The surface of dihydrofolate reductase that this minibinder covers is a mix of helices and loops, where leucine, isoleucine, phenylalanine and proline side chains lie among arginines and lysines.

Target sequence: MNGVPSDLPITIVAAVARNGALGFRNAIPWRAPSDLKRFKEITWGRPLIMGRKTFESIGKPLPGRETVVVTRDPNFFGGEPPARAHLAGDFESAVALANDIGRSLHCAEIIVAGGAAFFRRALPLARFLRLTRVDCEPQADVFFPDVDWRQWTELRRETPPRGEKDEADLEYVDYRRV

The 65-residue starting binder: NDGDTPEEIKETRAYFEKLLSGYKDFAAKNPDQKLDRRAYQNRFLTFMYFLAPELADQFFDRLMQ

Modelled complex:
Amino acid sequence: MNGVPSDLPITIVAAVARNGALGFRNAIPWRAPSDLKRFKEITWGRPLIMGRKTFESIGKPLPGRETVVVTRDPNFFGGEPPARAHLAGDFESAVALANDIGRSLHCAEIIVAGGAAFFRRALPLARFLRLTRVDCEPQADVFFPDVDWRQWTELRRETPPRGEKDEADLEYVDYRRV
Amino acid sequence: NDGDTPEEIKETRAYFEKLLSGYKDFAAKNPDQKLDRRAYQNRFLTFMYFLAPELADQFFDRLMQ
Repeated sequence: MNGVPSDLPITIVAAVARNGALGFRNAIPWRAPSDLKRFKEITWGRPLIMGRKTFESIGKPLPGRETVVVTRDPNFFGGEPPARAHLAGDFESAVALANDIGRSLHCAEIIVAGGAAFFRRALPLARFLRLTRVDCEPQADVFFPDVDWRQWTELRRETPPRGEKDEADLEYVDYRRV
Repeated sequence: NDGDTPEEIKETRAYFEKLLSGYKDFAAKNPDQKLDRRAYQNRFLTFMYFLAPELADQFFDRLMQ
């Protein structure tokens, strides 16, 4: 969208608590292995945009995804990026690079996977939201941006059975921009 | 992940053991900080499941101890 014609649609993928929470003390403030497994499933084979801090926390490139790491530090990788990892200096450049990767891979979309700053930057541009609504209200210091829901139409909704290791019930809701 | 070689699985398992050891060290040094320990556990849980969810299932109970 930012001056690149025929861009692949941007999809935001996020898990959000009832109170809007995303994080507390650099961690997800609930335990929901079912959602973490689903994240792999729905992002597999797609270009994935994430912030430097999120990538550093994971510590290794994710298998099966081409990950664009956003940082102003051109030496973040100290040399050639690892396999399936790419560097972009800002969000706009990351979208352009992810779009090129996605076209090369014949993907239907590019994914923004956080953190909160990149959800805020992506939200005005995104065509799809794939939210996991986590049925809890945890203490948090990081929140999903406010959404003007008048701009979004629900496409589908799924309530999976609660996973044995999950701390909360989950609901998967997909939206498309009106 | 589902397509990893035996060598890649071995490397990921070793990395998960290192993460678990780091949590245990943190918990031993910070016995009165329940919120920090929970955040640390949740962070490593997230990393493990993002990287290799099937292997992460094998580490879940050990991490929650």

The binder's second helix makes most of the contact, with help from the first and third. Each step alters the best design so far, the incumbent, and is compared with it. All structures and outcomes here are computed from predictions of the interface, rather than measured.

What happens with N42D, which turns an amide in the binder's second helix into an acid?

Result: predicted affinity decreases. Asn42 hydrogen-bonds to the backbone of target Ile28 and to target Arg31. Asp42 forms a salt bridge with that arginine but gives up the backbone bond, perhaps because its side chain has no hydrogen to donate. The salt bridge from binder Asp36 to target Arg25 also disappears. Asn42 stays.

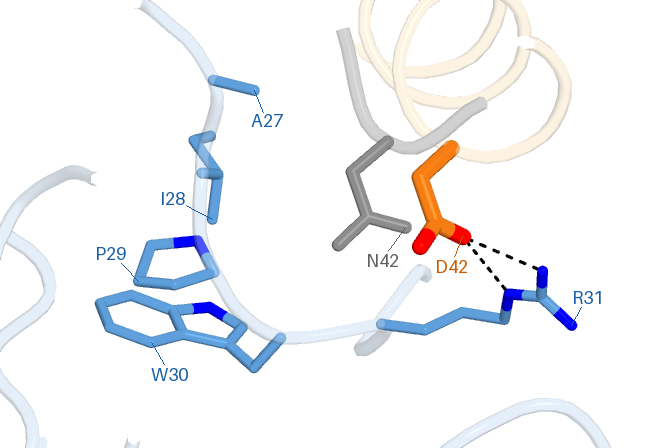
N42D, with the old side chain in gray, the new one in orange and target residues Ala27 through Arg31 in blue. Throughout, dashed lines are the polar contacts of just the one model drawn; the text follows the consensus of the predictions, so the two can differ.

How does Q41Y fare, one position earlier on the same helix?

Result: computed binding goes down sharply. Binder Gln41 also hydrogen-bonds to target Arg31. With tyrosine there, the binder has no reliable predicted placement, so its new contacts are unknown. A rigid ring may be a poor substitute for a slim, flexible amide.

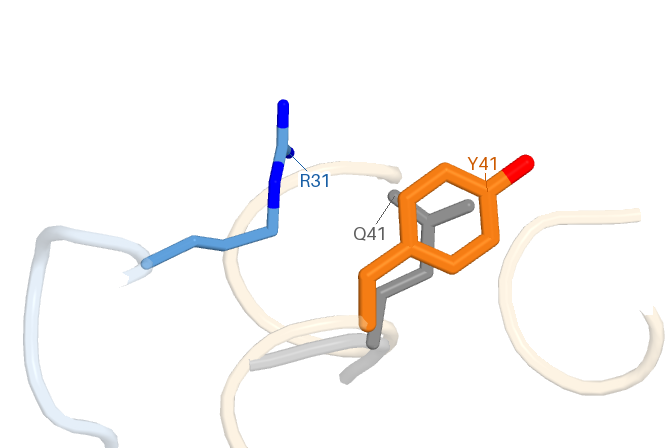
Q41Y beside target Arg31.

What does R43P do to the second helix?

Result: the modelled interface deteriorates severely. Binder Arg43 hydrogen-bonds to the backbone of target Arg25 and Asn26, and the proline variant cannot be positioned with confidence. Proline lacks both arginine's hydrogen-bond donors and the backbone NH that helps hold a helix together, and either loss could matter.

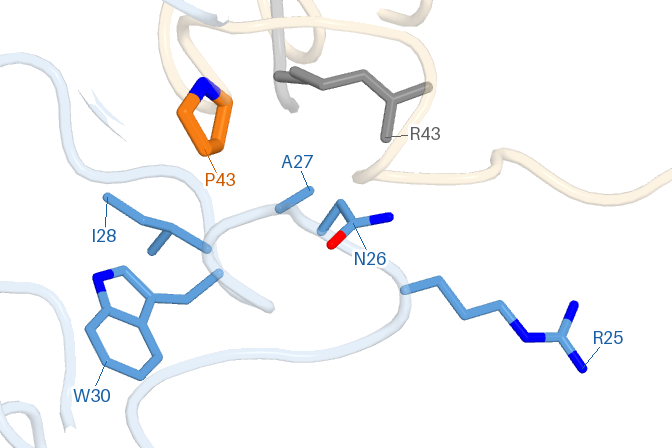
R43P overlaid on the earlier design's pose, near target Arg25, Asn26 and Ile28.

Further along that helix, what comes of F50L, trading a ring for a branched side chain?

Result: predicted affinity increases, and this variant becomes the incumbent. Phe50 rests against target Leu36, Phe39 and Ile58. Leu50 keeps Phe39 and Ile58, and its backbone gains a hydrogen bond to target Arg65, although binder Arg43 loses its bond to target Arg25. A smaller hydrophobic group may let the helix settle more comfortably on this greasy patch.

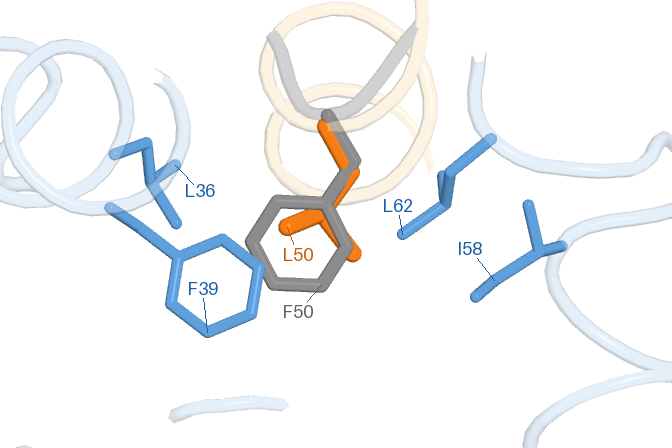
F50L among target Leu36, Phe39, Ile58 and Leu62.

And if the same position takes a tyrosine, L50Y?

Result: the swap is computed to be unfavorable, so Leu50 remains. Tyr50 keeps leucine's contacts and adds target Leu36, while binder Arg43 regains its bond to target Arg25. The contacts alone do not explain the decline, though both aromatic residues now trail leucine, which suggests a matter of size or shape.

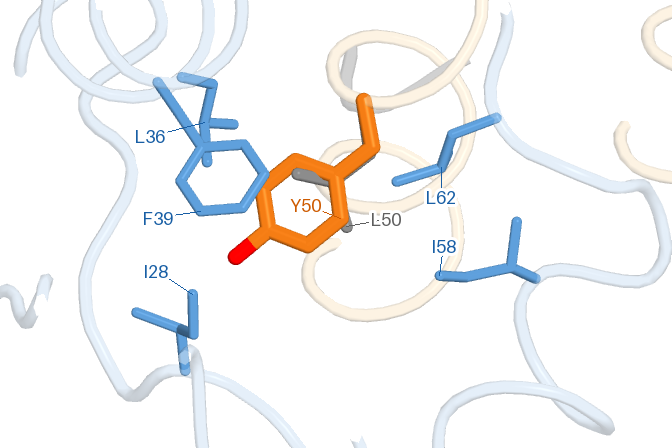
L50Y with target Ile28, Leu36, Phe39, Ile58 and Leu62.

What is the effect of M64W, near the end of the binder's third helix?

Result: computed binding goes down. Methionine and tryptophan both lean on target Arg31. With the larger residue, however, binder Asn42 loses its hydrogen bond to that arginine, and binder Arg38 loses its salt bridge to target Glu167. The bulky indole may disturb this polar network, and Met64 is retained.

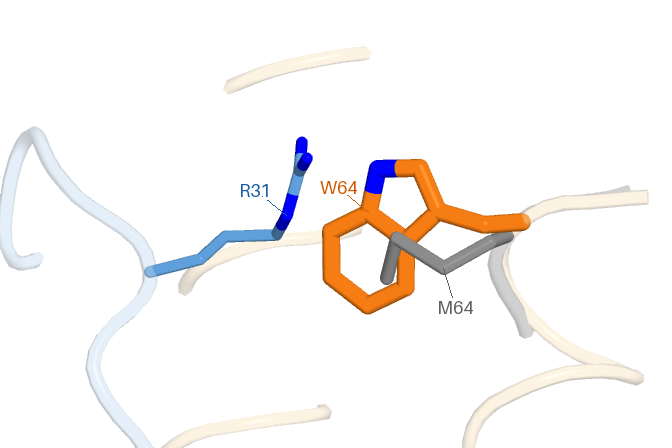
M64W next to target Arg31.

What about two swaps together, N1Y at the binder's amino terminus and R43L in its second helix?

Result: predicted affinity decreases steeply. In the incumbent, Asn1 only grazes target Lys40, and Arg43 only brushes the target loop from Arg25 to Ala27. The variant yields no trustworthy binding geometry. Such light contacts do not account for so large a loss, and the two swaps cannot be judged separately.

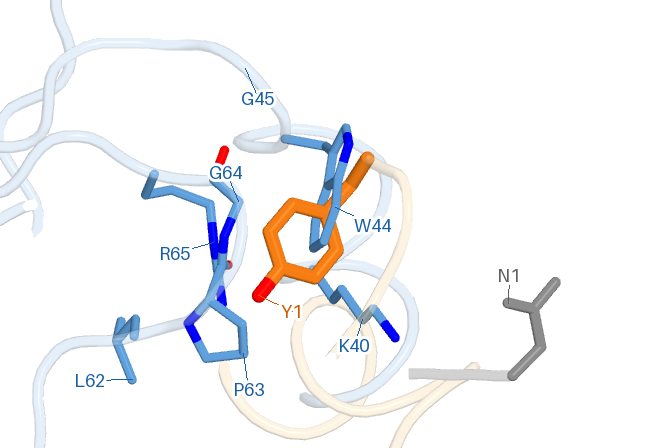
N1Y superimposed on the earlier design's pose, near target Lys40, Trp44 and Pro63.

How does the binder's opening loop respond to D4L?

Result: the modelled interface improves, and Leu4 joins Leu50 in the incumbent. Asp4 hardly reaches target Pro63, whereas leucine sits against it. Proline's ring is a small nonpolar surface, so a hydrocarbon side chain is plausibly a better partner than a carboxylate that prefers water.

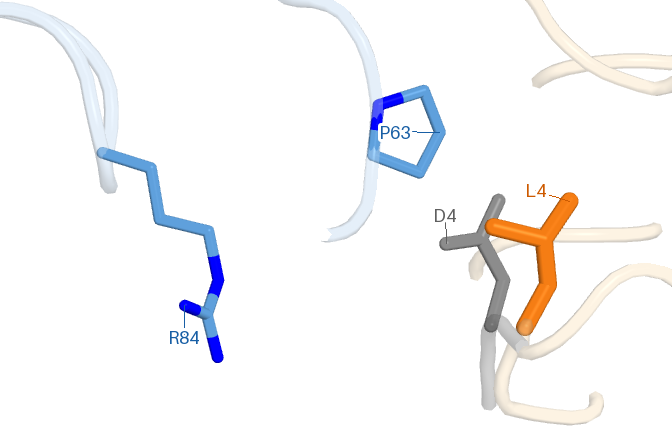
D4L with target Pro63 and Arg84.

What follows when T46K puts a positive charge in the second helix?

Result: computed binding goes down, and the swap is dropped. Thr46 touches target Ile28 and Leu36, while Lys46 keeps only Ile28. Binder Tyr15 also loses its hydrogen bond to the backbone of target Ile58. A long, charged side chain probably suits these nonpolar neighbors less well than compact threonine does.

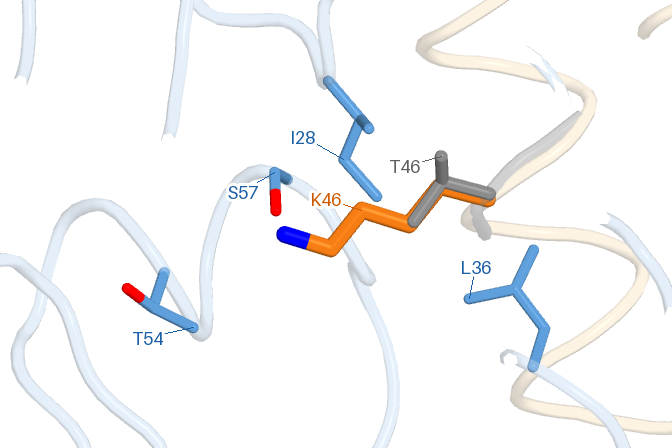
T46K among target Ile28, Leu36, Thr54 and Ser57.

Does reversing a charge earlier in that helix, with R38D, make a difference?

Result: predicted affinity is essentially unchanged, and the incumbent keeps Arg38. This arginine forms a salt bridge with target Glu167 but also lies near the like charge of target Arg31. Asp38 has no lasting contact with the target. Removing an attraction and a repulsion together may roughly cancel out.

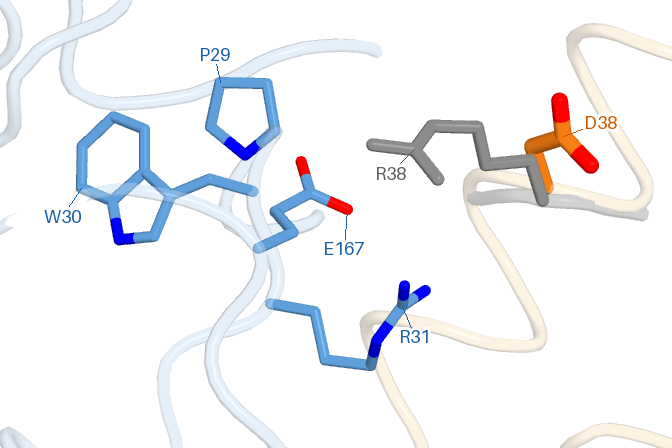
R38D near target Pro29, Trp30, Arg31 and Glu167.

Where does a pair of conservative swaps in the second helix, R38K and Y49F, lead?

Result: the pair is computed to be strongly unfavorable. Lys38 loses the bridge to target Glu167, while Phe49 meets target Pro33, Leu36 and Lys37 just as tyrosine does. Binder Phe60 slips off target Pro33. The tolerance for R38D casts some suspicion on the missing tyrosine hydroxyl, but Y49F is never tested alone, and the contacts leave the size of the drop unexplained.

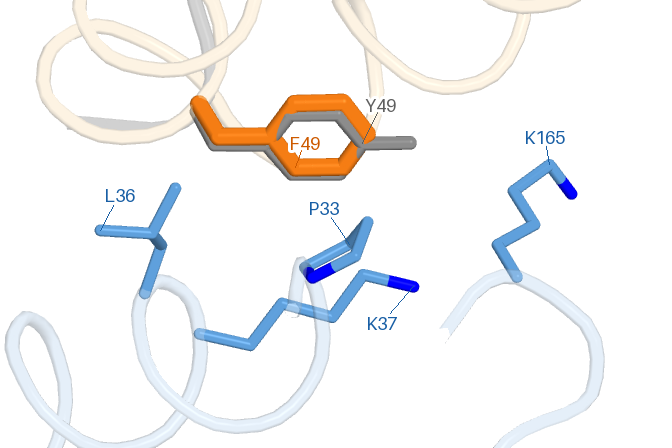
Y49F with target Pro33, Leu36, Lys37 and Lys165.

Back at binder position 50, what does L50D bring?

Result: predicted affinity decreases greatly. In the incumbent, Leu50 contacts target Leu36, Phe39 and Ile58, and its backbone bonds to target Arg65. Asp50 abandons all of these and touches only target Leu62, while the binder's opening loop loses its hold on target Lys40 and Pro63. The likely cause is the cost of burying a charge among hydrophobic residues.

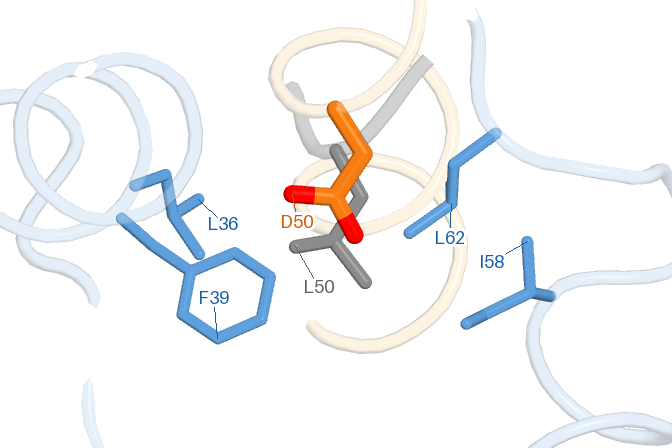
L50D amid target Leu36, Phe39, Ile58 and Leu62.

What if Y23W in the first helix is combined with F47A in the second?

Result: computed binding goes up, and both swaps enter the incumbent. Neither tyrosine nor tryptophan at binder position 23 makes a persistent target contact. Phe47 lies against target Ser57 and Ile58, whereas Ala47 keeps just Ile58. Elsewhere, binder Tyr15 gains target Gly59 and binder Thr46 loses target Ile28. The helices may repack around the altered side chains, but neither swap can be credited alone.

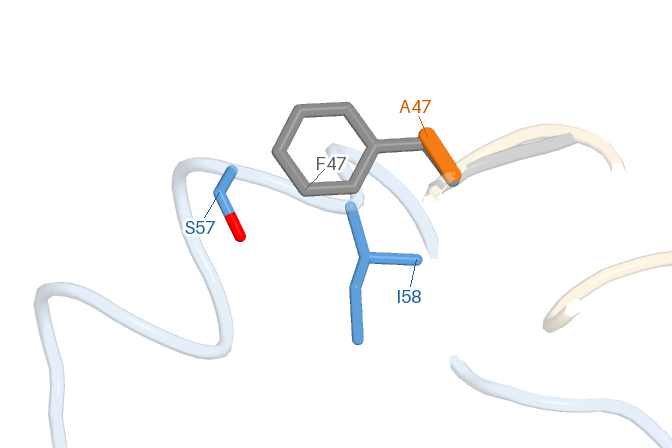
F47A beside target Ser57 and Ile58.

How does the third helix take an added hydroxyl, F60Y?

Result: the modelled interface holds about level, so Phe60 stays. Either ring lies against target Lys165, and the hydroxyl finds no new target partner. Binder Thr46 picks up target Leu36, with no evident benefit.

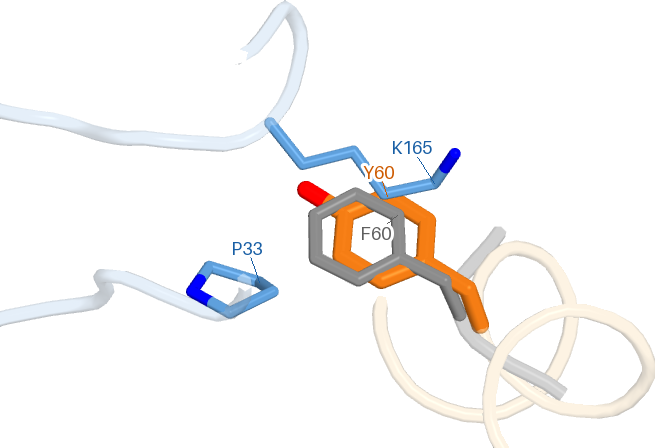
F60Y near target Pro33 and Lys165.

What do two new aromatics do, N42Y in the second helix and D57W in the third?

Result: the modelled interface deteriorates, and neither is kept. Tyr42 spreads over target Pro29, Trp30 and Arg31 and hydrogen-bonds to target Glu167, but forfeits asparagine's bonds to Ile28 and Arg31. Trp57 only skims target Lys165, where Asp57 forms a salt bridge with target Lys37. Binder Gln41 also loses its bond to target Arg31. The added packing apparently fails to repay the lost polar pairings, though each swap's share is unknown.

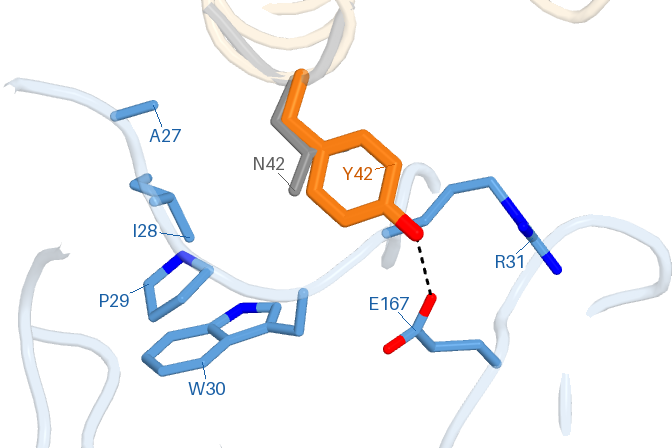
N42Y with target Ala27 through Arg31 and Glu167.

What is the outcome of L45P, within the second helix?

Result: computed binding goes down by a wide margin. Binder Leu45 makes only glancing contact with target Leu36, yet the proline variant has no dependable pose. With so little direct contact to lose, a distortion of the main binding helix is the likelier explanation.

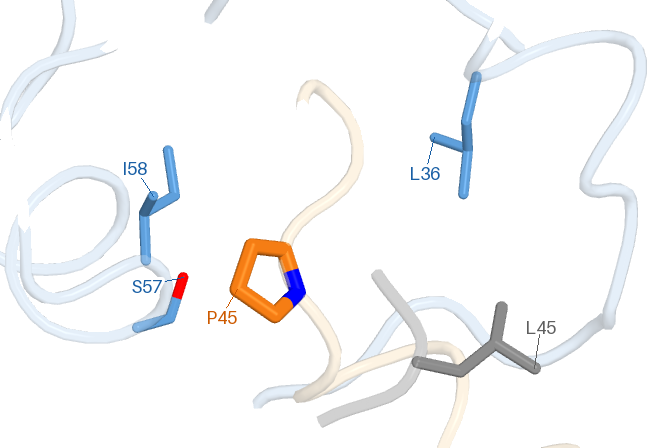
L45P placed on the earlier design's pose, with target Leu36, Ser57 and Ile58.

How does Y49R, exchanging a ring on that helix for a positive charge, turn out?

Result: the swap is computed to be highly unfavorable. Binder Tyr49 nestles against target Pro33, Leu36 and Lys37, and with arginine no convincing complex emerges. Arginine removes the aromatic face and could bring a like charge close to that lysine, both plausible costs.

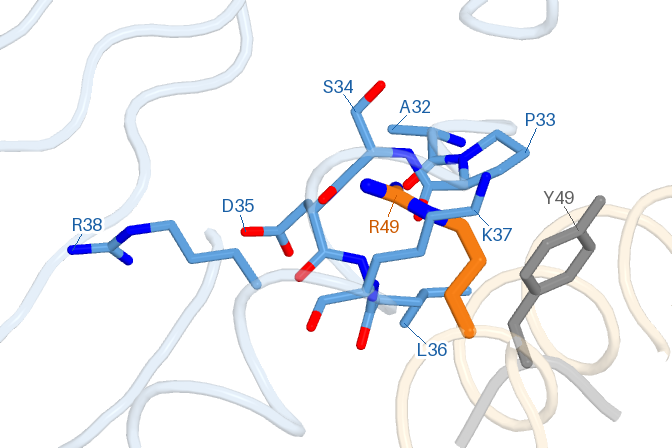
Y49R mapped onto the earlier design's pose, near target Pro33, Leu36 and Lys37.

The best design overall carries D4L, Y23W, F47A and F50L. Its predicted affinity is far higher than that of the start, and its interface is modelled with confidence.

Final sequence: NDGLTPEEIKETRAYFEKLLSGWKDFAAKNPDQKLDRRAYQNRFLTAMYLLAPELADQFFDRLMQ

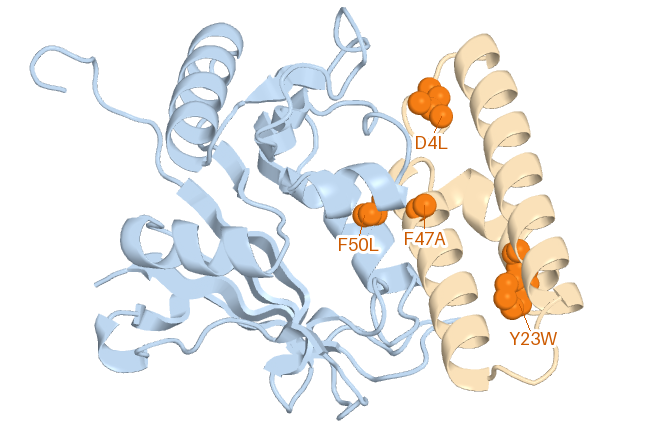
The final complex, with the target in pale blue, the binder in pale orange and the side chains that differ from the start as orange spheres.

What does this target want from a binder? The predictions favor an unbroken second helix that presents modestly sized hydrophobic groups to target Leu36, Phe39 and Ile58. At binder position 50, leucine does better than either aromatic tried and far better than aspartate. Binder Leu51 and Ala47 also cover Ile58, with Ala47 supported only in company with Trp23. Binder Tyr49 is best left against target Pro33, Leu36 and Lys37, and nonpolar Leu4 suits target Pro63.

Around that center, the models favor specific polar partners: binder Gln41 and Asn42 at target Arg31, with Met64 alongside, and hydrogen bonds from binder Asn42 and Tyr15 to the target's backbone. The best design also keeps Asp36 and Asp57 opposite target Arg25 and Lys37. Binder positions 38 and 60 show some latitude. The predictions argue against proline in the second helix, the charged residues tried at binder positions 46, 49 and 50, and bulky aromatics crowding target Arg31.